Researcher: A helix leucine lies at the centre of this site on a bacterial XRE family transcriptional regulator, ringed by the heavy-chain loops of an antibody Fv.

The target is: MPKKPPDSPILDARYWKLMKRVAANIKRVRSERRLTQEDMLSLGFERRWFQRIESGTYSVSLPTLDRLARAFKVDVSEFFHP

The starting design is: VH: QVQLVQSGAEVKKPGSSVKVSCKASGGRIAFLLISWVRQAPGQGLEWMGWIIAVYDTTNYAQKFQGRVIITADESSNTAYMELNSLKSEDTAVYYCAKGHLYIPPDNGGAMYNYIEIWGQGTMVTVSS VL: DIVLTQTPLSLPVSLGDQASISCRSSQSVVDSNGDNWLHWYLQKPGQSPKLLIYKASNRASGVPDRFSGSGSGTDFTLKISRVEAEDLGVYFCSQSDPYARVTFGAGTKLELK

Folding the sequences together gives this model.
Amino acid sequence: MPKKPPDSPILDARYWKLMKRVAANIKRVRSERRLTQEDMLSLGFERRWFQRIESGTYSVSLPTLDRLARAFKVDVSEFFHP
Amino acid sequence: QVQLVQSGAEVKKPGSSVKVSCKASGGRIAFLLISWVRQAPGQGLEWMGWIIAVYDTTNYAQKFQGRVIITADESSNTAYMELNSLKSEDTAVYYCAKGHLYIPPDNGGAMYNYIEIWGQGTMVTVSS
Amino acid sequence: DIVLTQTPLSLPVSLGDQASISCRSSQSVVDSNGDNWLHWYLQKPGQSPKLLIYKASNRASGVPDRFSGSGSGTDFTLKISRVEAEDLGVYFCSQSDPYARVTFGAGTKLELK
């Protein structure tokens, strides 16, 4: 299970609002593709880690967003819709 | 639960090619790590390569690089292994297998697996 | 490439015996989380291999508790506390490197005396 990211003054409320928006878009795209959490585990994610990604409580990296875009067959910009 | 069903036994001449199919049920093949492993009569297990179709990535064992092509077709939910330029020493049972994949975050792209589910095997006999 | 060396290659037993099989890796199979990517498979006569133990010590679903795996780093052991007839076959250890490439040990044939 990947470690929870440390709290930092630069990762403030503004940043975590961005992560909530990204998480909501990830969940939306996954639902539109009719993919289950089991499908995501098959692609190398760990259950609790993926749950944190979709709840917006994990600071997701660009390599992880790229993996998700490939899995969902979308451009990475899909995860940033307002 | 994922199940893997392979195509039937084949008899081939040296110099020809074989393409073994592996149809998945209970899961979408494009989202699975699919390995191919062979076993010559009375011998051990030899990993040939894997595919993760949705990531557009394959990895082949050095021994088979240039002779093996592993593909997947999402519409038929089937993976394939093609082995070219067959020799008598390629006589073996060929297995497809589903792995459990783990790609840890922020670790240089490291990938780990273990094989969870095996197909029933396909005997390929290469004889002159 | 990581080489796995199994000992013994043949293990004759009587039913009810304890059996022990060793697997040594030429390099550590530990990931950054401390997990060992060393696994055990059983191939019964005429059957496909089946997963027995994953990540050194975790029994796969449906595997009886008479099977146990132990070890870390480079040295691993599979133990069967009381051998039954259905346990006969060939045992393979296997590893995943950080590129998900797989190697197998040569196998250990568990057979009746």
């Amino acid at each position: 299970m990947p470690k929870k990211p440390p709290d930092s003054p630069i990762l403030d409320a503004r940043y975590w609002k961005l992560m909530k928006r990204v998480a909501a878009n990830i969940k939306r795209v996954r639902s539109e593709r009719r993919l289950t959490q089991e499908d995501m585990l098959s692609l190398g994610f760990e259950r609790r880690w993926f749950q944190r990604i979709e709840s917006g409580t994990y600071s997701v990296s660009l390599p992880t967003l790229d993996r998700l875009a490939r899995a969902f067959k979308v451009d990475v910009s899909e995860f940033f819709h307002p | 639960q994922v199940q893997l069903v392979q195509s039937g036994a084949e008899v081939k001449k040296p110099g020809s090619s074989v393409k073994v199919s592996c149809k998945a049920s209970g899961g979408r093949i494009a989202f699975l790590l699919i390995s191919w492993v062979r076993q010559a009569p009375g011998q051990g297990l030899e990993w040939m390569g894997w595919i993760i179709a949705v990531y557009d990535t394959t990895n082949y064992a050095q021994k088979f690089q240039g002779r093996v092509i592993i593909t997947a077709d999402e519409s038929s939910n089937t993976a394939y292994m093609e082995l070219n330029s067959l020799k008598s020493e390629d006589t073996a049972v060929y297995y497809c297998a589903k792995g459990h994949l783990y790609i840890p975050p922020d670790n240089g792209g490291a990938m780990y697996n273990y094989i969870e589910i095996w197909g029933q095997g396909t005997m390929v006999t290469v004889s002159s | 490439d990581i080489v796995l060396t199994q000992t013994p290659l043949s293990l004759p037993v009587s039913l009810g015996d304890q059996a022990s099989i060793s697997c040594r890796s030429s390099q550590s199979v530990v990931d950054s989380n401390g997990d060992n990517w060393l696994h055990w498979y059983l191939q019964k006569p005429g059957q496909s291999p089946k997963l027995l133990i994953y990540k050194a010590s975790n029994r796969a679903s449906g595997v009886p508790d008479r099977f146990s795996g132990s070890g870390s780093g480079t040295d691993f052991t599979l133990k069967i506390s009381r051998v039954e007839a259905e346990d006969l076959g060939v045992y393979f250890c296997s590893q995943s490197d950080p590129y998900a490439r797989v190697t197998f040990g040569a196998g250990t044939k568990l057979e009746l005396k």

Modeller: The structures are computed, and each effect reflects how a prediction rates the interface, with nothing measured. Binder residues are marked VH or VL and numbered sequentially along each chain.

Researcher: The first trial pairs VH Y55K with VH Y102R. What do those tyrosines touch?

Modeller: VH Y55, in CDR-H2, lies against target L43 and R67 and hydrogen bonds with both, and with R70. VH Y102, in CDR-H3, rests on target E46. The pair ranks far worse than the start, which remains the baseline. No reliable pose emerges, but lysine near the target arginines may add repulsion while sacrificing aromatic packing.

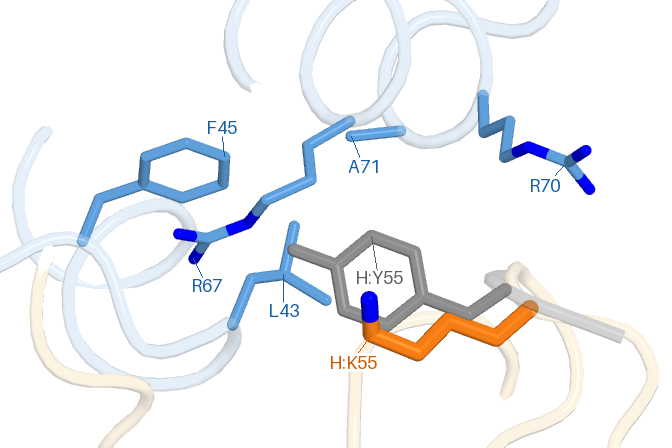
VH Y55K near target L43, R67 and R70, with the old side chain gray, the new one orange and target residues blue. Each close-up shows one of several predicted models, with close polar atoms joined by dashes; the text counts only contacts that most of the models share.

Researcher: What about VH I103L?

Modeller: This CDR-H3 isoleucine contacts target R67, and its backbone bonds to G44 and R67. Predicted binding is about the same, so the baseline stays. Leucine keeps the G44 bond and meets target F45 and R67, suggesting either aliphatic shape fits.

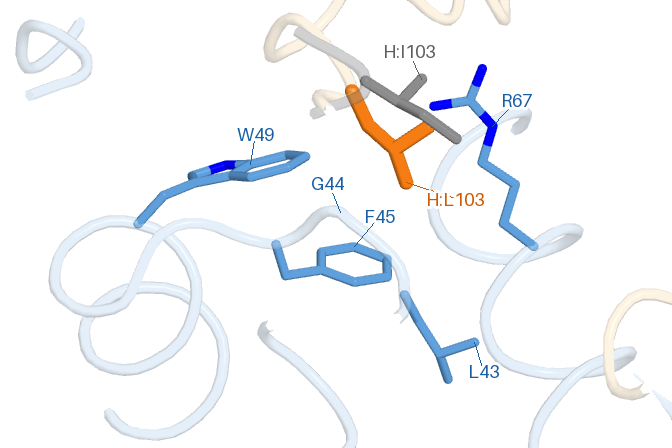
VH I103L beside target G44, F45 and R67.

Researcher: And VH Y55W with VH Y102H?

Modeller: These replace the tyrosines on target L43 and E46 again. The ranking hardly moves, and neither is kept. Tryptophan covers target L43, R67, R70 and A71, while histidine only grazes G44. A large ring at VH 55 plausibly preserves the packing.

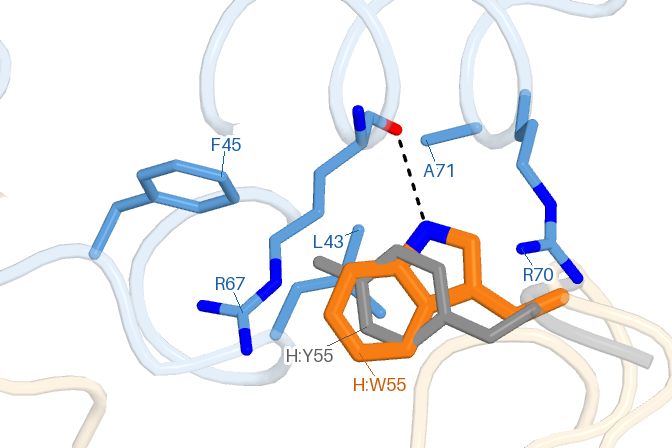
VH Y55W among target L43, R67, R70 and A71.

Researcher: What does VH L32F do?

Modeller: This CDR-H1 leucine only brushes target S42. The modelled interface is essentially unchanged, and leucine stays. Phenylalanine makes the same faint contact, so its bulk seems unused.

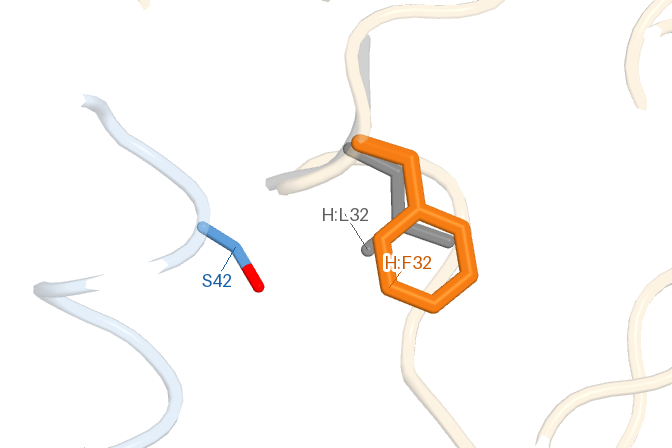
VH L32F near target S42.

Researcher: How does VH L101H fare?

Modeller: The leucine, in CDR-H3, sits against target L43 and G44. Predicted binding is weaker, and the mutation is dropped. The pose is too uncertain to read, though a polar ring may suit this nonpolar patch poorly.

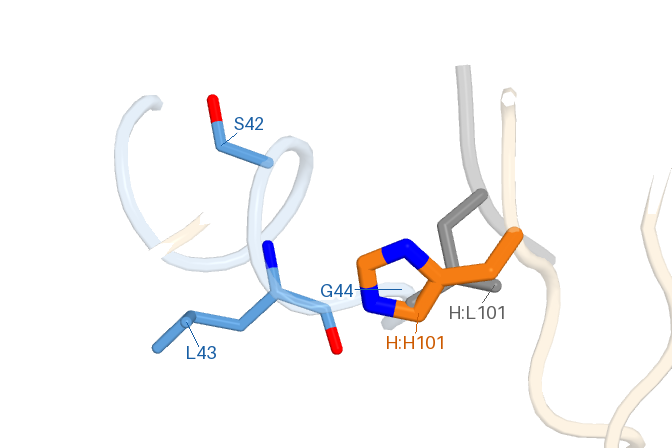
VH L101H beside target S42, L43 and G44.

Researcher: And VH A53W, in CDR-H2?

Modeller: Alanine has no consistent contact with the target. The mutant is expected to be a stronger binder and becomes the baseline. Tryptophan reaches target K73, and a broad ring against lysine's long, positively charged side chain probably extends the interface.

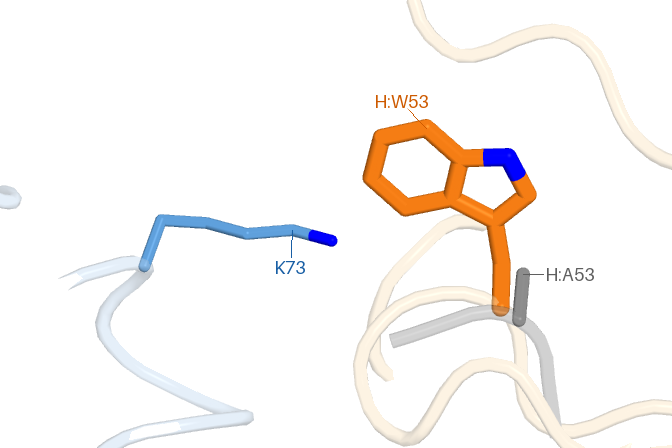
VH A53W near target K73.

Researcher: What happens with VH L101M?

Modeller: This again replaces the leucine on target L43 and G44. It ranks worse, so leucine stays. Methionine keeps those contacts and adds target S42, but VH I103 loses its backbone bond to target R67. Taken with histidine, this suggests that leucine's shape matters as well as its hydrophobicity.

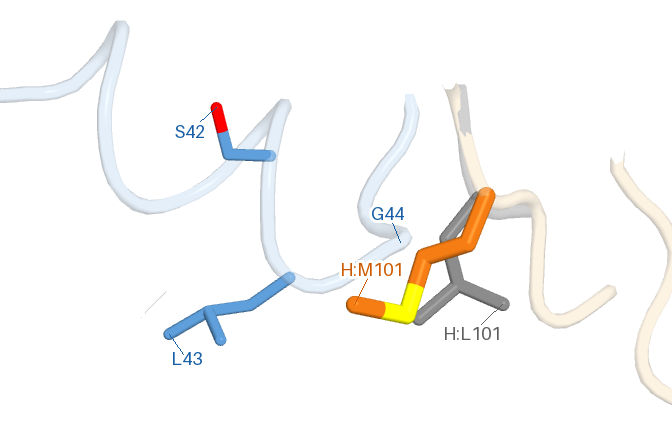
VH L101M beside target S42, L43 and G44.

Researcher: What of VH V54I with VH Y102E?

Modeller: The CDR-H2 valine touches target L43 and A71, and the tyrosine touches E46. The modelled interface deteriorates, and both mutations are dropped. Isoleucine keeps valine's partners, while glutamate only skims target G44. Crowding at VH 54 or repulsion from target E46 could be responsible.

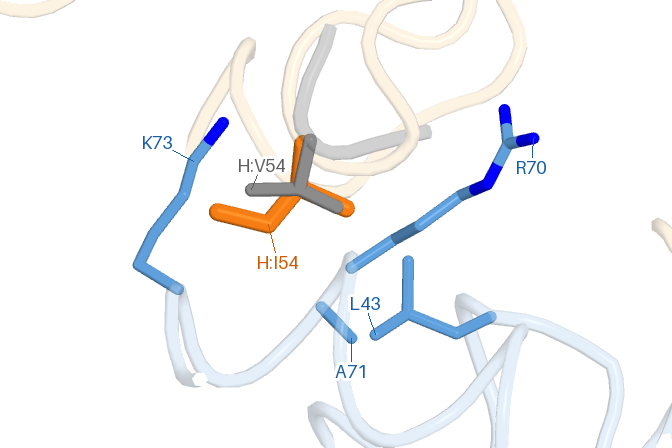
VH V54I near target L43 and A71.

Researcher: And VH P105V?

Modeller: This CDR-H3 proline lies against target P2 and W49. The mutation is expected to hurt and is set aside. Valine retains only W49, and the backbone bonds from VH Y55 to target R70 and VH I103 to target R67 disappear. Proline's rigidity may hold the loop in place.

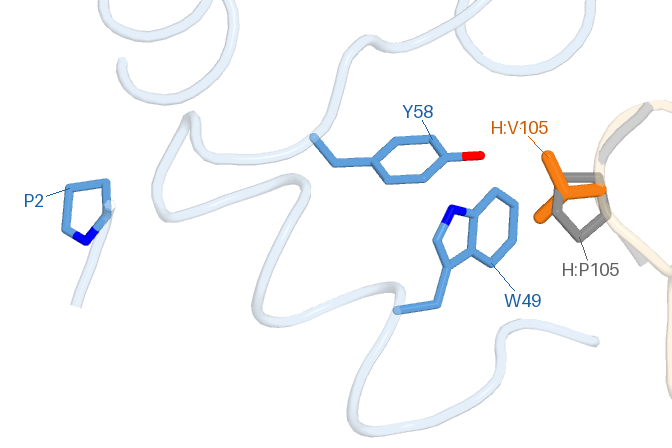
VH P105V with target P2, W49 and Y58.

Researcher: How about VH V54T?

Modeller: Valine rests on target L43 and A71. The modelled interface improves, and threonine joins VH W53 in the baseline. It keeps both contacts and gains a backbone hydrogen bond to target K73. Its valine-like shape probably preserves the fit, with a hydroxyl suited to the polar surroundings.

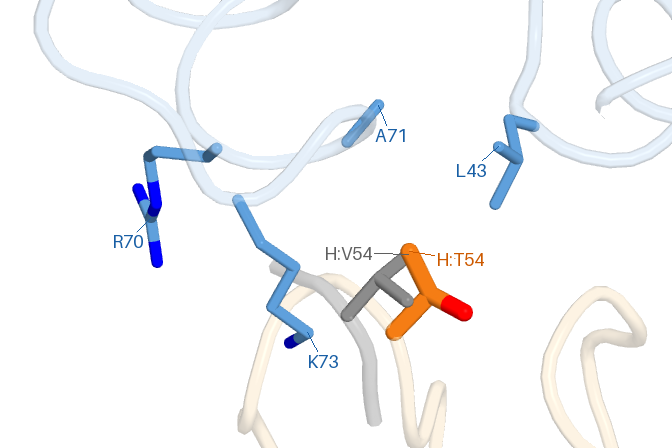
VH V54T near target L43, A71 and K73.

Researcher: What follows from VH T57E with VL A100M?

Modeller: Neither original residue, in CDR-H2 and CDR-L3 respectively, steadily touches the target. Predicted binding is far stronger, and both mutations enter the baseline. Glutamate forms salt bridges with target R67 and R70, while methionine finds no lasting partner. Charge pairing is the likely reason, although this trial cannot separate the two.

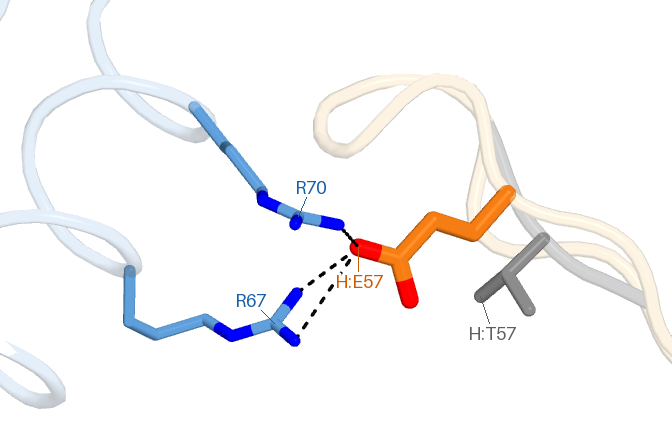
VH T57E beside target R67 and R70.

Researcher: And VH T54S?

Modeller: Threonine touches target L43 and A71 and bonds to K73. Serine ranks worse and is not kept. It holds L43 and the K73 bond but loses A71, suggesting that threonine's methyl group fills useful space.

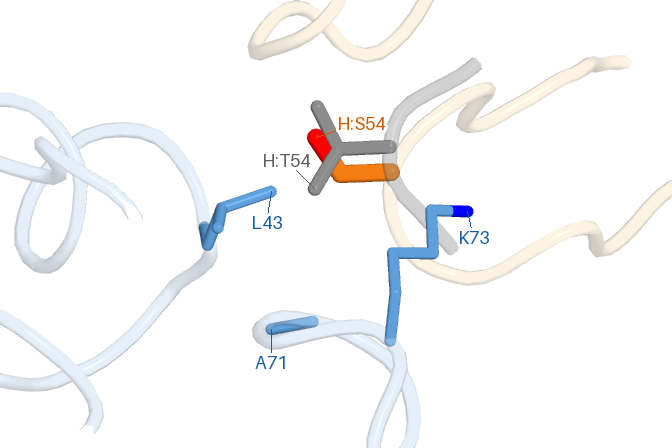
VH T54S near target L43, A71 and K73.

Researcher: What about VH Y55F with VH E57W?

Modeller: Tyrosine bonds to the target L43 backbone amid broad packing, and glutamate pairs with target R67 and R70. This design is expected to be a far weaker binder, so the baseline stands. Phenylalanine keeps much of the packing without the hydrogen bond, and tryptophan makes no stable contact. Either polar loss could contribute.

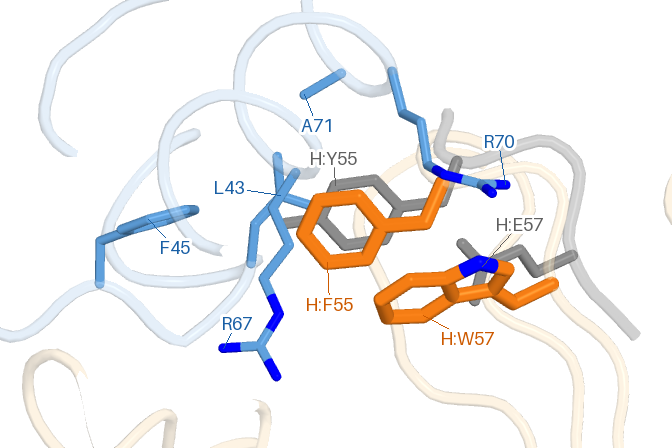
VH Y55F and VH E57W with target L43, R67 and R70.

Researcher: And VH E57F alone?

Modeller: Now only the glutamate bridging target R67 and R70 changes. The design ranks far worse, and glutamate stays. Phenylalanine leans on R70, but the salt bridges vanish and VH I103 loses packing against target G44, F45 and W49. New bonds elsewhere do not compensate, which supports a role for negative charge here.

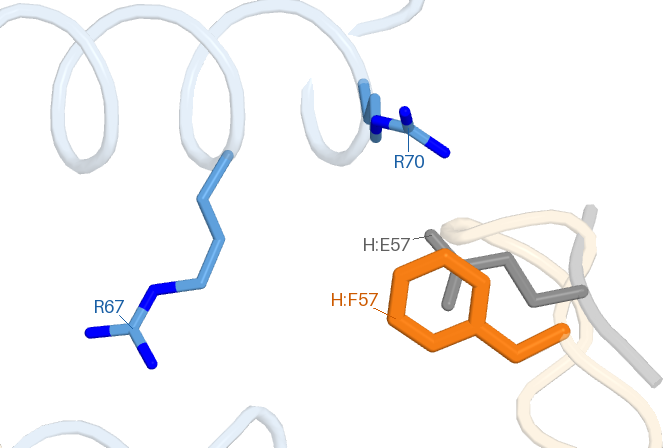
VH E57F beside target R67 and R70.

Researcher: What does VH G109Y do?

Modeller: This CDR-H3 glycine just reaches target P63. Predicted binding holds level, leaving the baseline in place. Tyrosine settles against P63, but that contact apparently adds little, or is offset as VH D106 stops packing against target Y58.

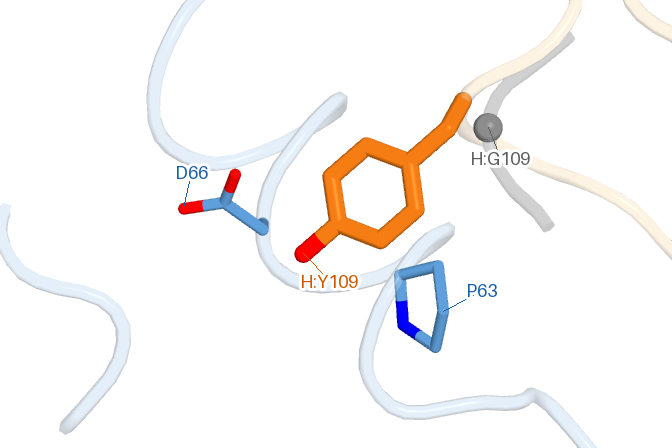
VH G109Y near target P63 and D66.

Researcher: How do VH I52Y and VH Y102K fare together?

Modeller: The CDR-H2 isoleucine grazes target L43, and the tyrosine now only brushes G44 and E46. The pair is expected to hurt and is dropped. The new tyrosine meets target L43 and bonds to the S42 backbone, while lysine stays marginal. VH T54 loses target A71, perhaps through crowding, but neither mutation can be singled out.

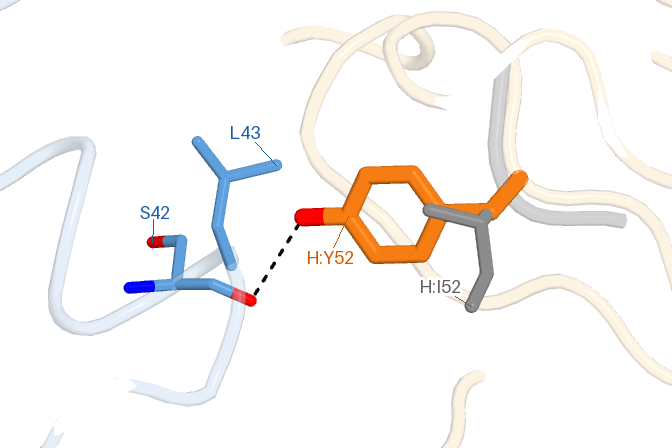
VH I52Y beside target S42 and L43.

Researcher: And VH A30S with VH G109Y?

Modeller: The CDR-H1 alanine has no regular partner, and the glycine skims target P63. The design ranks about the same and is not adopted. Serine also lacks steady contact, while tyrosine again rests on P63, seemingly to little effect.

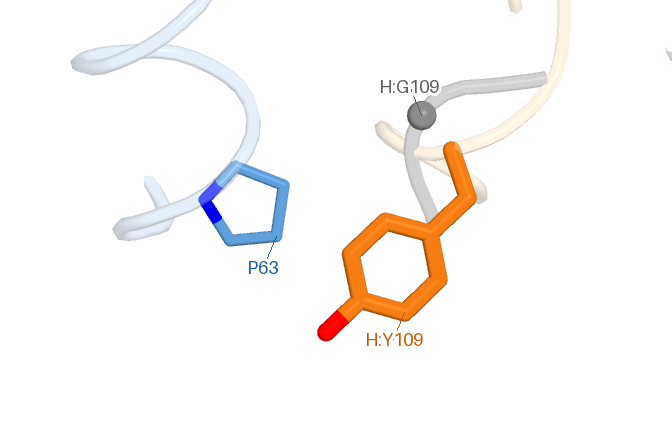
VH G109Y near target P63.

Researcher: Which design is best overall?

Modeller: The one carrying VH A53W, VH V54T, VH T57E and VL A100M. It ranks far better than the start, and its interface is predicted with confidence.

Its sequence is: VH: QVQLVQSGAEVKKPGSSVKVSCKASGGRIAFLLISWVRQAPGQGLEWMGWIIWTYDETNYAQKFQGRVIITADESSNTAYMELNSLKSEDTAVYYCAKGHLYIPPDNGGAMYNYIEIWGQGTMVTVSS VL: DIVLTQTPLSLPVSLGDQASISCRSSQSVVDSNGDNWLHWYLQKPGQSPKLLIYKASNRASGVPDRFSGSGSGTDFTLKISRVEAEDLGVYFCSQSDPYMRVTFGAGTKLELK

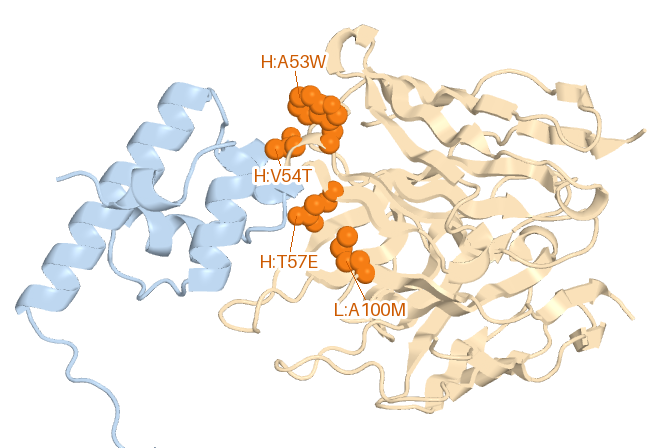
The whole final complex, with the target pale blue, the binder pale orange and side chains that differ from the start as orange spheres.

Researcher: What does this target want from a binder?

Modeller: The predictions favor hydrophobic cover around target L43 beside a negative charge for R67 and R70. VH F31, L101 and an aromatic residue at VH 55 supply the cover, and VH E57 supplies the charge. Near target A71 and K73, they favor a small, branched threonine at VH 54 and tryptophan at VH 53. In CDR-H3, they favor an aliphatic VH 103 whose backbone pairs with target G44, and proline at VH 105 against target W49. VL M100 has no demonstrated role.

They disfavor an aromatic in place of VH E57, histidine or methionine at VH 101, serine at VH 54 and valine at VH 105. Lysine at VH 55 and charged residues at VH 102 are suspect, though they appear only in paired mutations. Extra bulk at VH 32 or VH 109 brings no predicted gain.